# Side-chain replacements in a minibinder against a rice jacalin-type lectin

The target is a jacalin-type lectin domain-containing protein from Oryza.

Target sequence: SHEAGFNKIGPWGGNGGIEYVMETVPHHLESITIYSSVVVDSLEFSYSEVNGDNHTSGPWGSASSESSQTIRLGSHDFLREVSGTVGPFNSMPNVITSLKFFTRRGITYGPFGKGGGTPFKVDPLEYSSNIVGFFGRAEQCLETFGIYIRKF

Starting minibinder: MTREEIIAFARRQLERLDAKKARLQQAYREAKGKDSKRAMELAAEIYAVERAASYYFELLLKYERMQ

In silico complex, binder last:
């Protein structure tokens, strides 16, 4: 394997839960499904390879249809900003307490989760890049969140 | 050109470029694992098509938001 052309931003959050990484080289982020309540409960997303093949990762964490929302980006859309917060939940000192997404089309999704704690924010244009996927850690909820970017 | 004419032109260009991208992606699938140089060339063409499409998509966003 090789890592040319991909950079990681983050991660944010704690060190608990199960580690999730991408095993396929992503090209375009297609959709994000967020399940949330007091905190971000799970993350699921889909992406495509340069050849057009689609893949789905997740759900990472605990999923429920009653608390979910799906963001569809489309073939020409991409994330312009991702932000969130890290703070305590139950006996875990650091989990992802909120996420918020802002798209090229100008649409804000979220915040998902009630938030609290330390904020983080990513503008992929500062890296001359698009967000193409995620990595993280989760078990009962999303504990760690990180971003894969690809240069233009 | 009028606002409506610019929007229609950008949509036509996006349709053309999306069709070209699909053809390049099929050719890439056929070359991958057989001819690595050709696959790399096709990936570069896909990126170029995407850059061109991004230009027309920005035109759509700009002109569709004008009131």
């Amino acid at each position: 394997s090789h890592e040319a052309g991909f950079n990681k931003i983050g991660p944010w959050g704690g060190n608990g839960g199960i580690e999730y990484v991408m095993e396929t080289v992503p090209h375009h982020l297609e959709s994000i499904t967020i399940y949330s309540s007091v905190v971000v409960d799970s993350l699921e997303f889909s992406y495509s390879e340069v050849n057009g093949d689609n893949h789905t990762s997740g759900p990472w964490g605990s999923a429920s249809s009653e608390s979910s929302q799906t963001i569809r980006l489309g073939s020409h859309d991409f994330l312009r900003e991702v932000s969130g917060t890290v703070g305590p939940f139950n006996s875990m000192p650091n989990v992802i307490t909120s996420l918020k997404f802002f798209t090229r089309r100008g649409i804000t999704y979220g915040p998902f989760g009630k938030g609290g704690g330390t904020p983080f924010k990513v503008d992929p244009l500062e890296y001359s890049s698009n967000i193409v996927g995620f990595f993280g850690r989760a078990e009962q909820c999303l504990e760690t969140f990180g971003i894969y970017i690809r240069k233009f | 050109m009028t606002r409506e004419e610019i929007i229609a032109f950008a949509r036509r260009q996006l349709e053309r470029l999306d069709a070209k991208k699909a053809r390049l992606q099929q050719a890439y699938r056929e070359a991958k694992g057989k001819d690595s140089k050709r696959a790399m060339e096709l990936a570069a063409e896909i990126y170029a098509v995407e850059r061109a499409a991004s230009y027309y998509f920005e035109l759509l966003l700009k002109y569709e938001r004008m009131q």

All structures and effects on binding described here come from computation, not experiment.

## Step 1: p.Gln25His

Assuming the binder acquires p.Gln25His, the complex is predicted to be far less stable. In the starting design, which serves as the template, Gln25 of helix 1 hydrogen-bonds to the backbone of target Val50 and rests against Asn51. The variant cannot be placed reliably on the target, perhaps because a rigid ring cannot reproduce that bond.

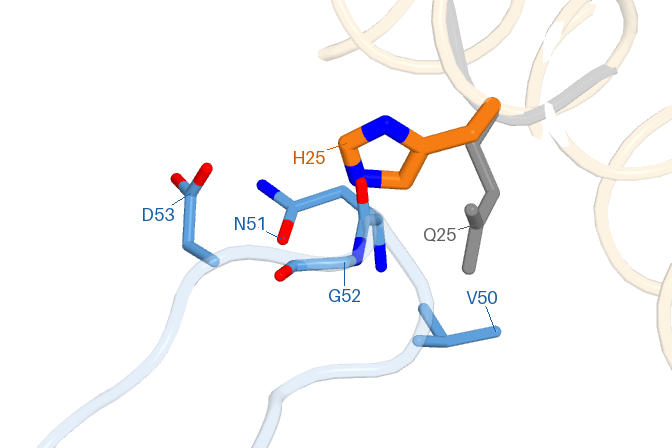
Replacement p.Gln25His overlaid on the template's pose, with the old side chain gray, the new one orange and target Val50, Asn51, Gly52 and Asp53 blue. Here and below, any dashes link polar atoms that lie close in one sampled model; the text follows the consensus of the predictions, so the two can differ.

## Step 2: p.Glu50Ile + p.Leu61Ser

For p.Glu50Ile + p.Leu61Ser, the prediction is a much looser binder than the template. On helix 2, Glu50 hydrogen-bonds to target His27, while Leu61 lies against target Arg104 and Arg105. Isoleucine cannot make that bond and serine offers little nonpolar surface, so either could explain why no dependable complex emerges.

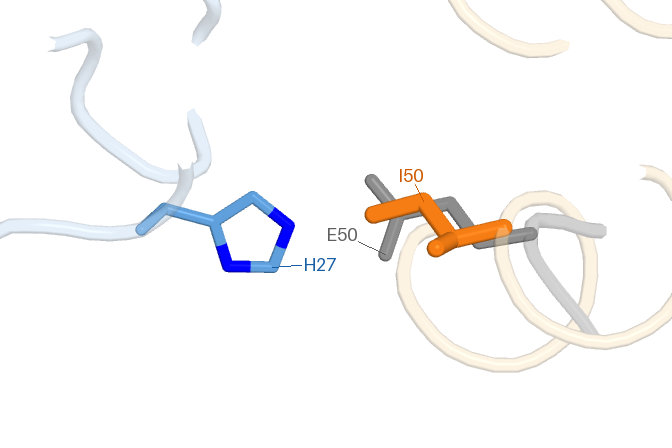
Replacement p.Glu50Ile overlaid on the template's pose, beside target His27.

## Step 3: p.Asp18Glu

With p.Asp18Glu, the modelled binder appears to hold the target far less tightly. Asp18 of helix 1 hydrogen-bonds to target His76. Glutamate keeps the charge but adds a methylene, which suggests that reach matters, although the variant's placement is too uncertain to confirm this.

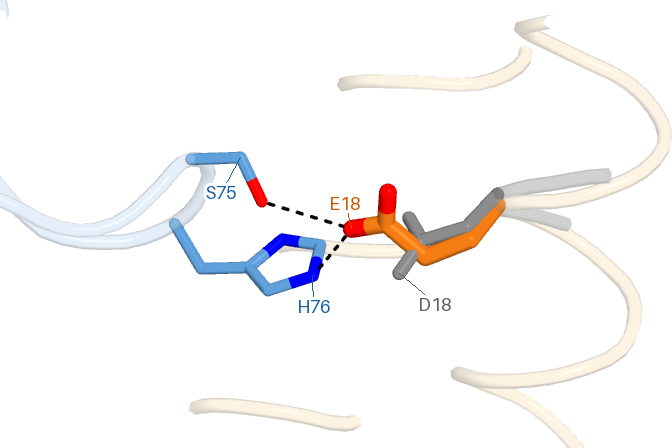
Replacement p.Asp18Glu near target Ser75 and His76.

## Step 4: p.Ser54Met

Placing p.Ser54Met on the binder increases predicted affinity relative to the template. This helix 2 position trades hydrogen bonds with target Arg104 for packing against target Phe152, a natural partner for methionine. Binder Phe57 also gains contact with target Asp77, binder Glu64 a salt bridge to Arg105, and binder Arg65 a hydrogen bond to the Arg104 backbone. These gains presumably outweigh the loss, and the variant becomes the template.

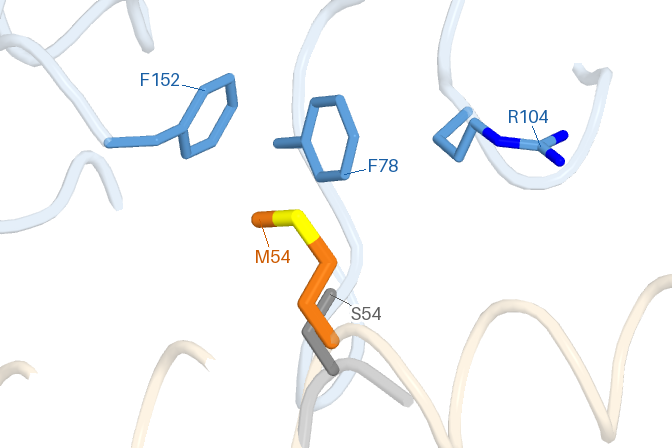
Replacement p.Ser54Met with target Phe78, Arg104 and Phe152.

## Step 5: p.Gln25Met

If the binder takes on p.Gln25Met, a much less stable complex is expected. Methionine resembles glutamine in length but cannot donate a hydrogen bond to the backbone of target Val50. No trustworthy binding mode is found, and together with step 1 this points to a need for the amide.

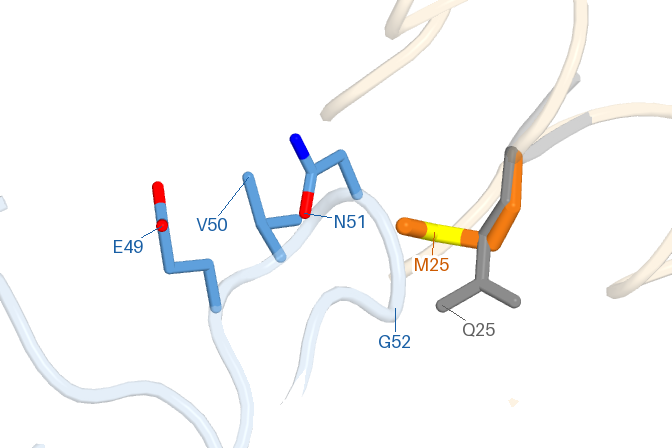
Replacement p.Gln25Met overlaid on the template's pose, near target Glu49, Val50, Asn51 and Gly52.

## Step 6: p.Gln25His + p.Phe57Gln

The variant p.Gln25His + p.Phe57Gln is computed to bind far more loosely than the template. Phe57 of helix 2 normally touches target His76, Asp77, Arg104 and Arg105, while the variant's contacts cannot be established. Since p.Gln25His alone is already damaging, the cost of removing the phenyl ring remains unknown.

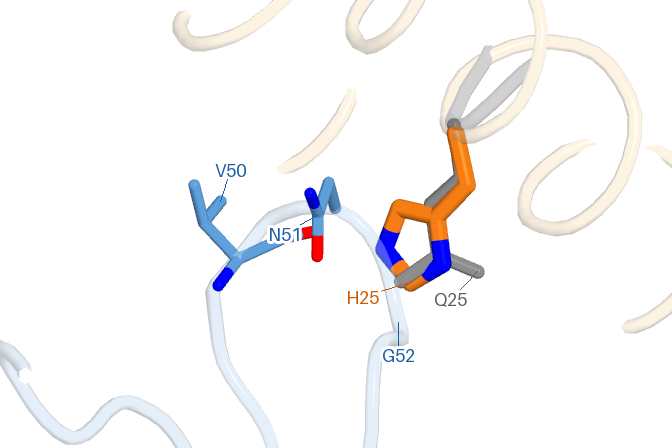
Replacement p.Gln25His overlaid on the template's pose, near target Val50, Asn51 and Gly52.

## Step 7: p.Leu61Gln

With p.Leu61Gln, binding appears much weaker in the prediction. Binder Leu61 leans on target Arg104 and Arg105, and the variant finds no well-defined position. Arginine has a hydrocarbon stem beneath its charged tip, which probably suits a nonpolar neighbour better than an amide.

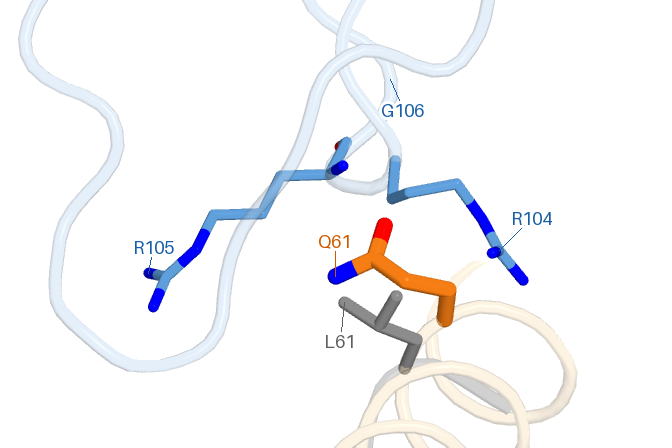
Replacement p.Leu61Gln with target Arg104, Arg105 and Gly106.

## Step 8: p.Tyr47Arg + p.Glu64Pro

Introducing p.Tyr47Arg + p.Glu64Pro sharply decreases computed affinity. In the template's helix 2, Tyr47 contacts target His27 and Glu64 pairs with target Arg105. Arginine exchanges an aromatic ring for a positive charge, while proline removes the acid and may distort the helix. Without a reliable structure or separate variants, neither can be singled out.

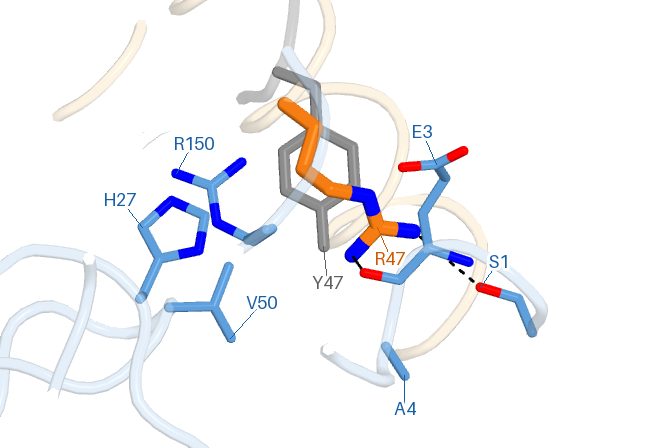
Replacement p.Tyr47Arg with target residues including His27, Val50 and Arg150.

## Step 9: p.Tyr28Arg

Should the binder acquire p.Tyr28Arg, the complex is expected to be far less stable. Tyr28 of helix 1 covers target Val50 and Asn51. The variant's arrangement is unresolved, but a charged group is plausibly a poor partner for the nonpolar valine.

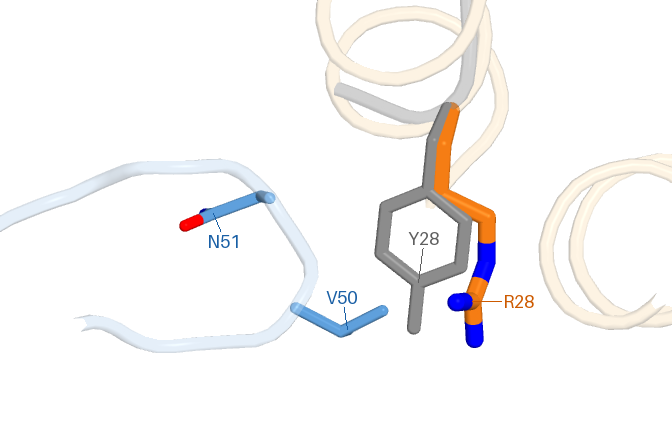
Replacement p.Tyr28Arg overlaid on the template's pose, beside target Val50 and Asn51.

## Step 10: p.Tyr28Leu + p.Glu50Asp

For p.Tyr28Leu + p.Glu50Asp, the prediction is a tighter binder than the template. Leucine still covers target Val50 and Asn51, and aspartate keeps the hydrogen bond to target His27 while giving up the packing there. Binder Tyr47 now also reaches target His2, Val50 and Arg150. The smaller side chains may let this region settle closer, though neither can be credited alone. Both enter the template.

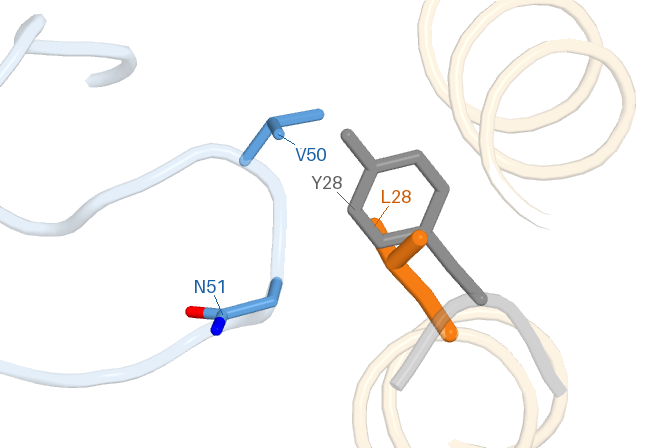
Replacement p.Tyr28Leu beside target Val50 and Asn51.

## Step 11: p.Ala43Leu + p.Glu58Asp

With p.Ala43Leu + p.Glu58Asp, both on helix 2, the modelled binder appears to bind less tightly. Leucine presses against target Val50, which alanine only grazes, and aspartate retains the salt bridge to target Arg104 without glutamate's packing. Binder Tyr47 loses target His2 and Arg150, possibly because the added bulk displaces it. The template is unchanged.

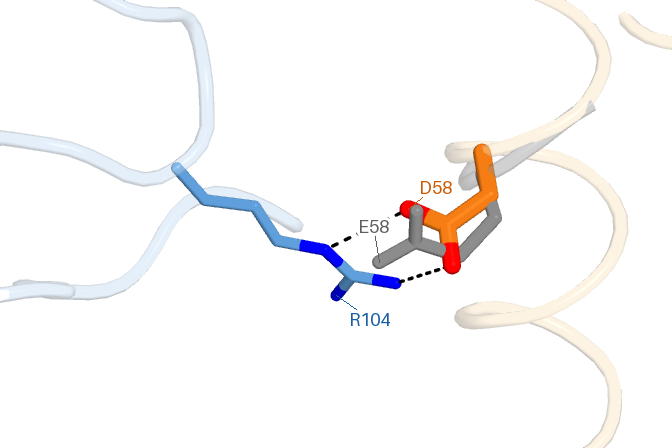
Replacement p.Glu58Asp beside target Arg104.

## Step 12: p.Arg29Lys

Placing p.Arg29Lys on the binder leaves predicted affinity roughly matched to the template. Both side chains touch target Asn51 from helix 1, but lysine swaps a hydrogen bond to that residue's backbone for a salt bridge with target Asp53. The exchange seems even, and arginine stays.

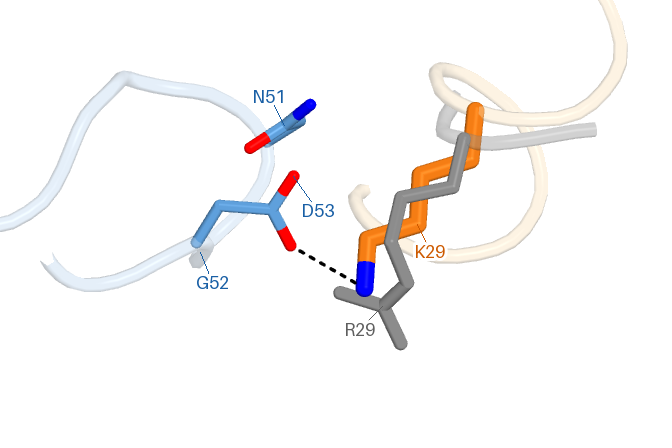
Replacement p.Arg29Lys with target Asn51, Gly52 and Asp53.

## Step 13: p.Ala19Val

Assuming the binder gains p.Ala19Val, the complex is predicted to be about as stable as before. Neither residue makes lasting contact with the target from this helix 1 position, which likely explains the indifference. Alanine is retained.

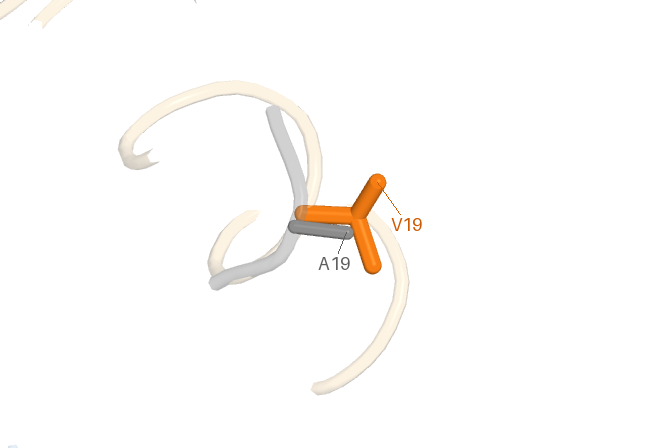
Replacement p.Ala19Val, with no target residue near enough to draw.

## Step 14: p.Lys32Gln + p.Leu61Val

The variant p.Lys32Gln + p.Leu61Val is computed to bind more tightly than the template. In the binder's loop, Lys32 has no regular partner, whereas glutamine touches and hydrogen-bonds to target Asn51. Valine loses contact with target Arg104 but keeps a nonpolar surface against Arg105. The new bond is a plausible source of the gain, although it is not tested alone. Both replacements are carried forward.

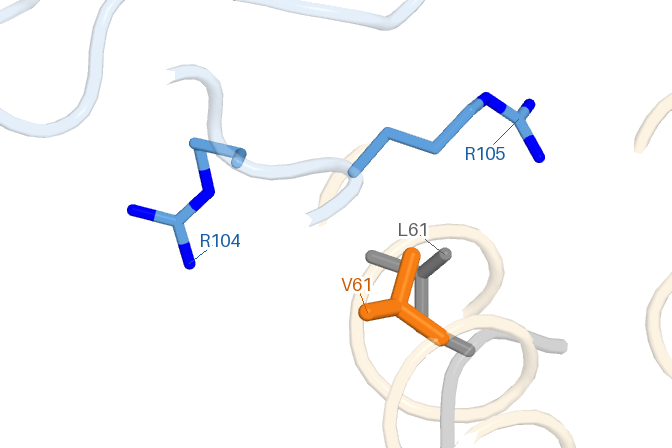
Replacement p.Leu61Val with target Arg104 and Arg105.

## Step 15: p.Glu58Asp

With p.Glu58Asp alone, the modelled binder appears to bind about as tightly as the template. Either acid forms the salt bridge to target Arg104, and glutamate stays. This suggests that p.Ala43Leu causes the loss in step 11, though the template has since changed.

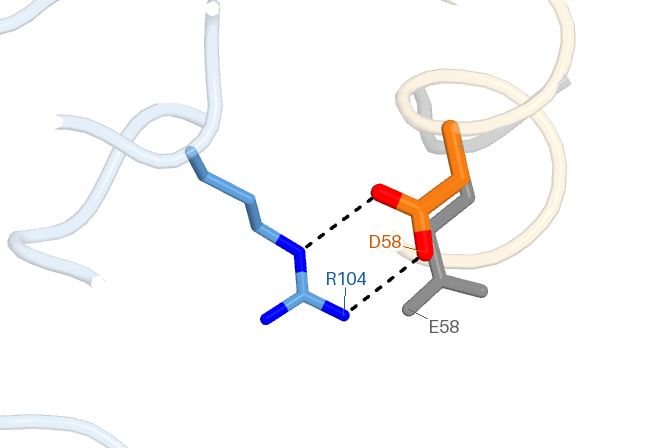
Replacement p.Glu58Asp next to target Arg104.

## Step 16: p.Leu14Ala + p.Gln32Met

Introducing p.Leu14Ala + p.Gln32Met greatly decreases predicted affinity. Alanine loses the contact that Leu14 of helix 1 makes with target His76, and methionine touches target Asn51 without hydrogen-bonding to it. Binder Tyr47, Arg51 and Val61 also lose target His2, Phe152 and Arg105, respectively, suggesting a wider loosening that either replacement could start. Neither is kept.

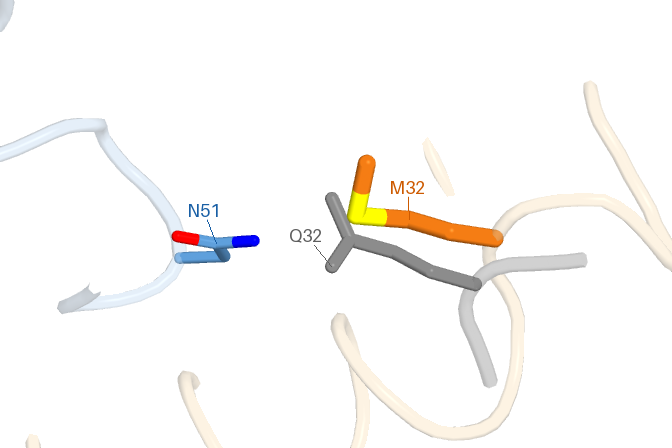
Replacement p.Gln32Met beside target Asn51.

## The resulting design

The best design carries p.Tyr28Leu + p.Lys32Gln + p.Glu50Asp + p.Ser54Met + p.Leu61Val. It is predicted to bind far better than the starting design, with a confidently modelled interface.

Final sequence: MTREEIIAFARRQLERLDAKKARLQQALREAQGKDSKRAMELAAEIYAVDRAAMYYFELLVKYERMQ

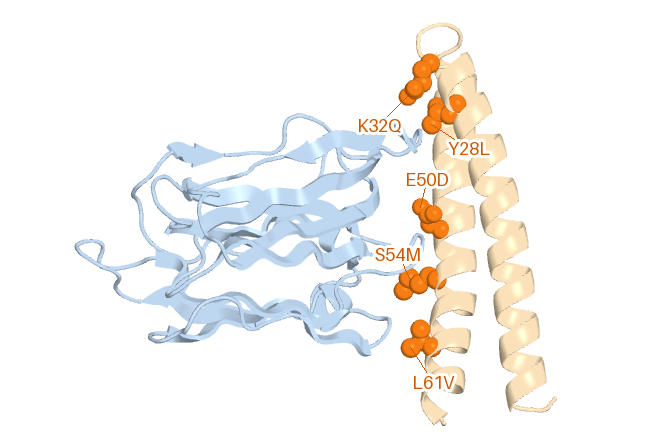
The whole final complex, with the target pale blue, the binder pale orange and side chains that differ from the start as orange spheres.

## What the predictions favor

At target Val50 and Asn51, the predictions favor amides supported by nonpolar packing: glutamine at binder position 25 and probably 32, leucine at 28, and arginine or lysine at 29. The target's histidines appear to suit short acids, with binder Asp18 bonding to His76 and Asp50 to His27. Binder Leu14 and Phe57 add packing at the former, and Tyr47 at the latter, though these three are only altered in combinations.

Along helix 2, the predictions favor methionine at 54 against target Phe152 and a nonpolar residue at 61 against target Arg105. Acids complete this patch, with either glutamate or aspartate at 58 meeting target Arg104, and binder Glu64 meeting Arg105.

The predictions argue against histidine or methionine at binder position 25, a longer acid at 18, arginine at 28 and polar residues at 61. Less certainly, they also disfavor added bulk at 43 and proline at 64.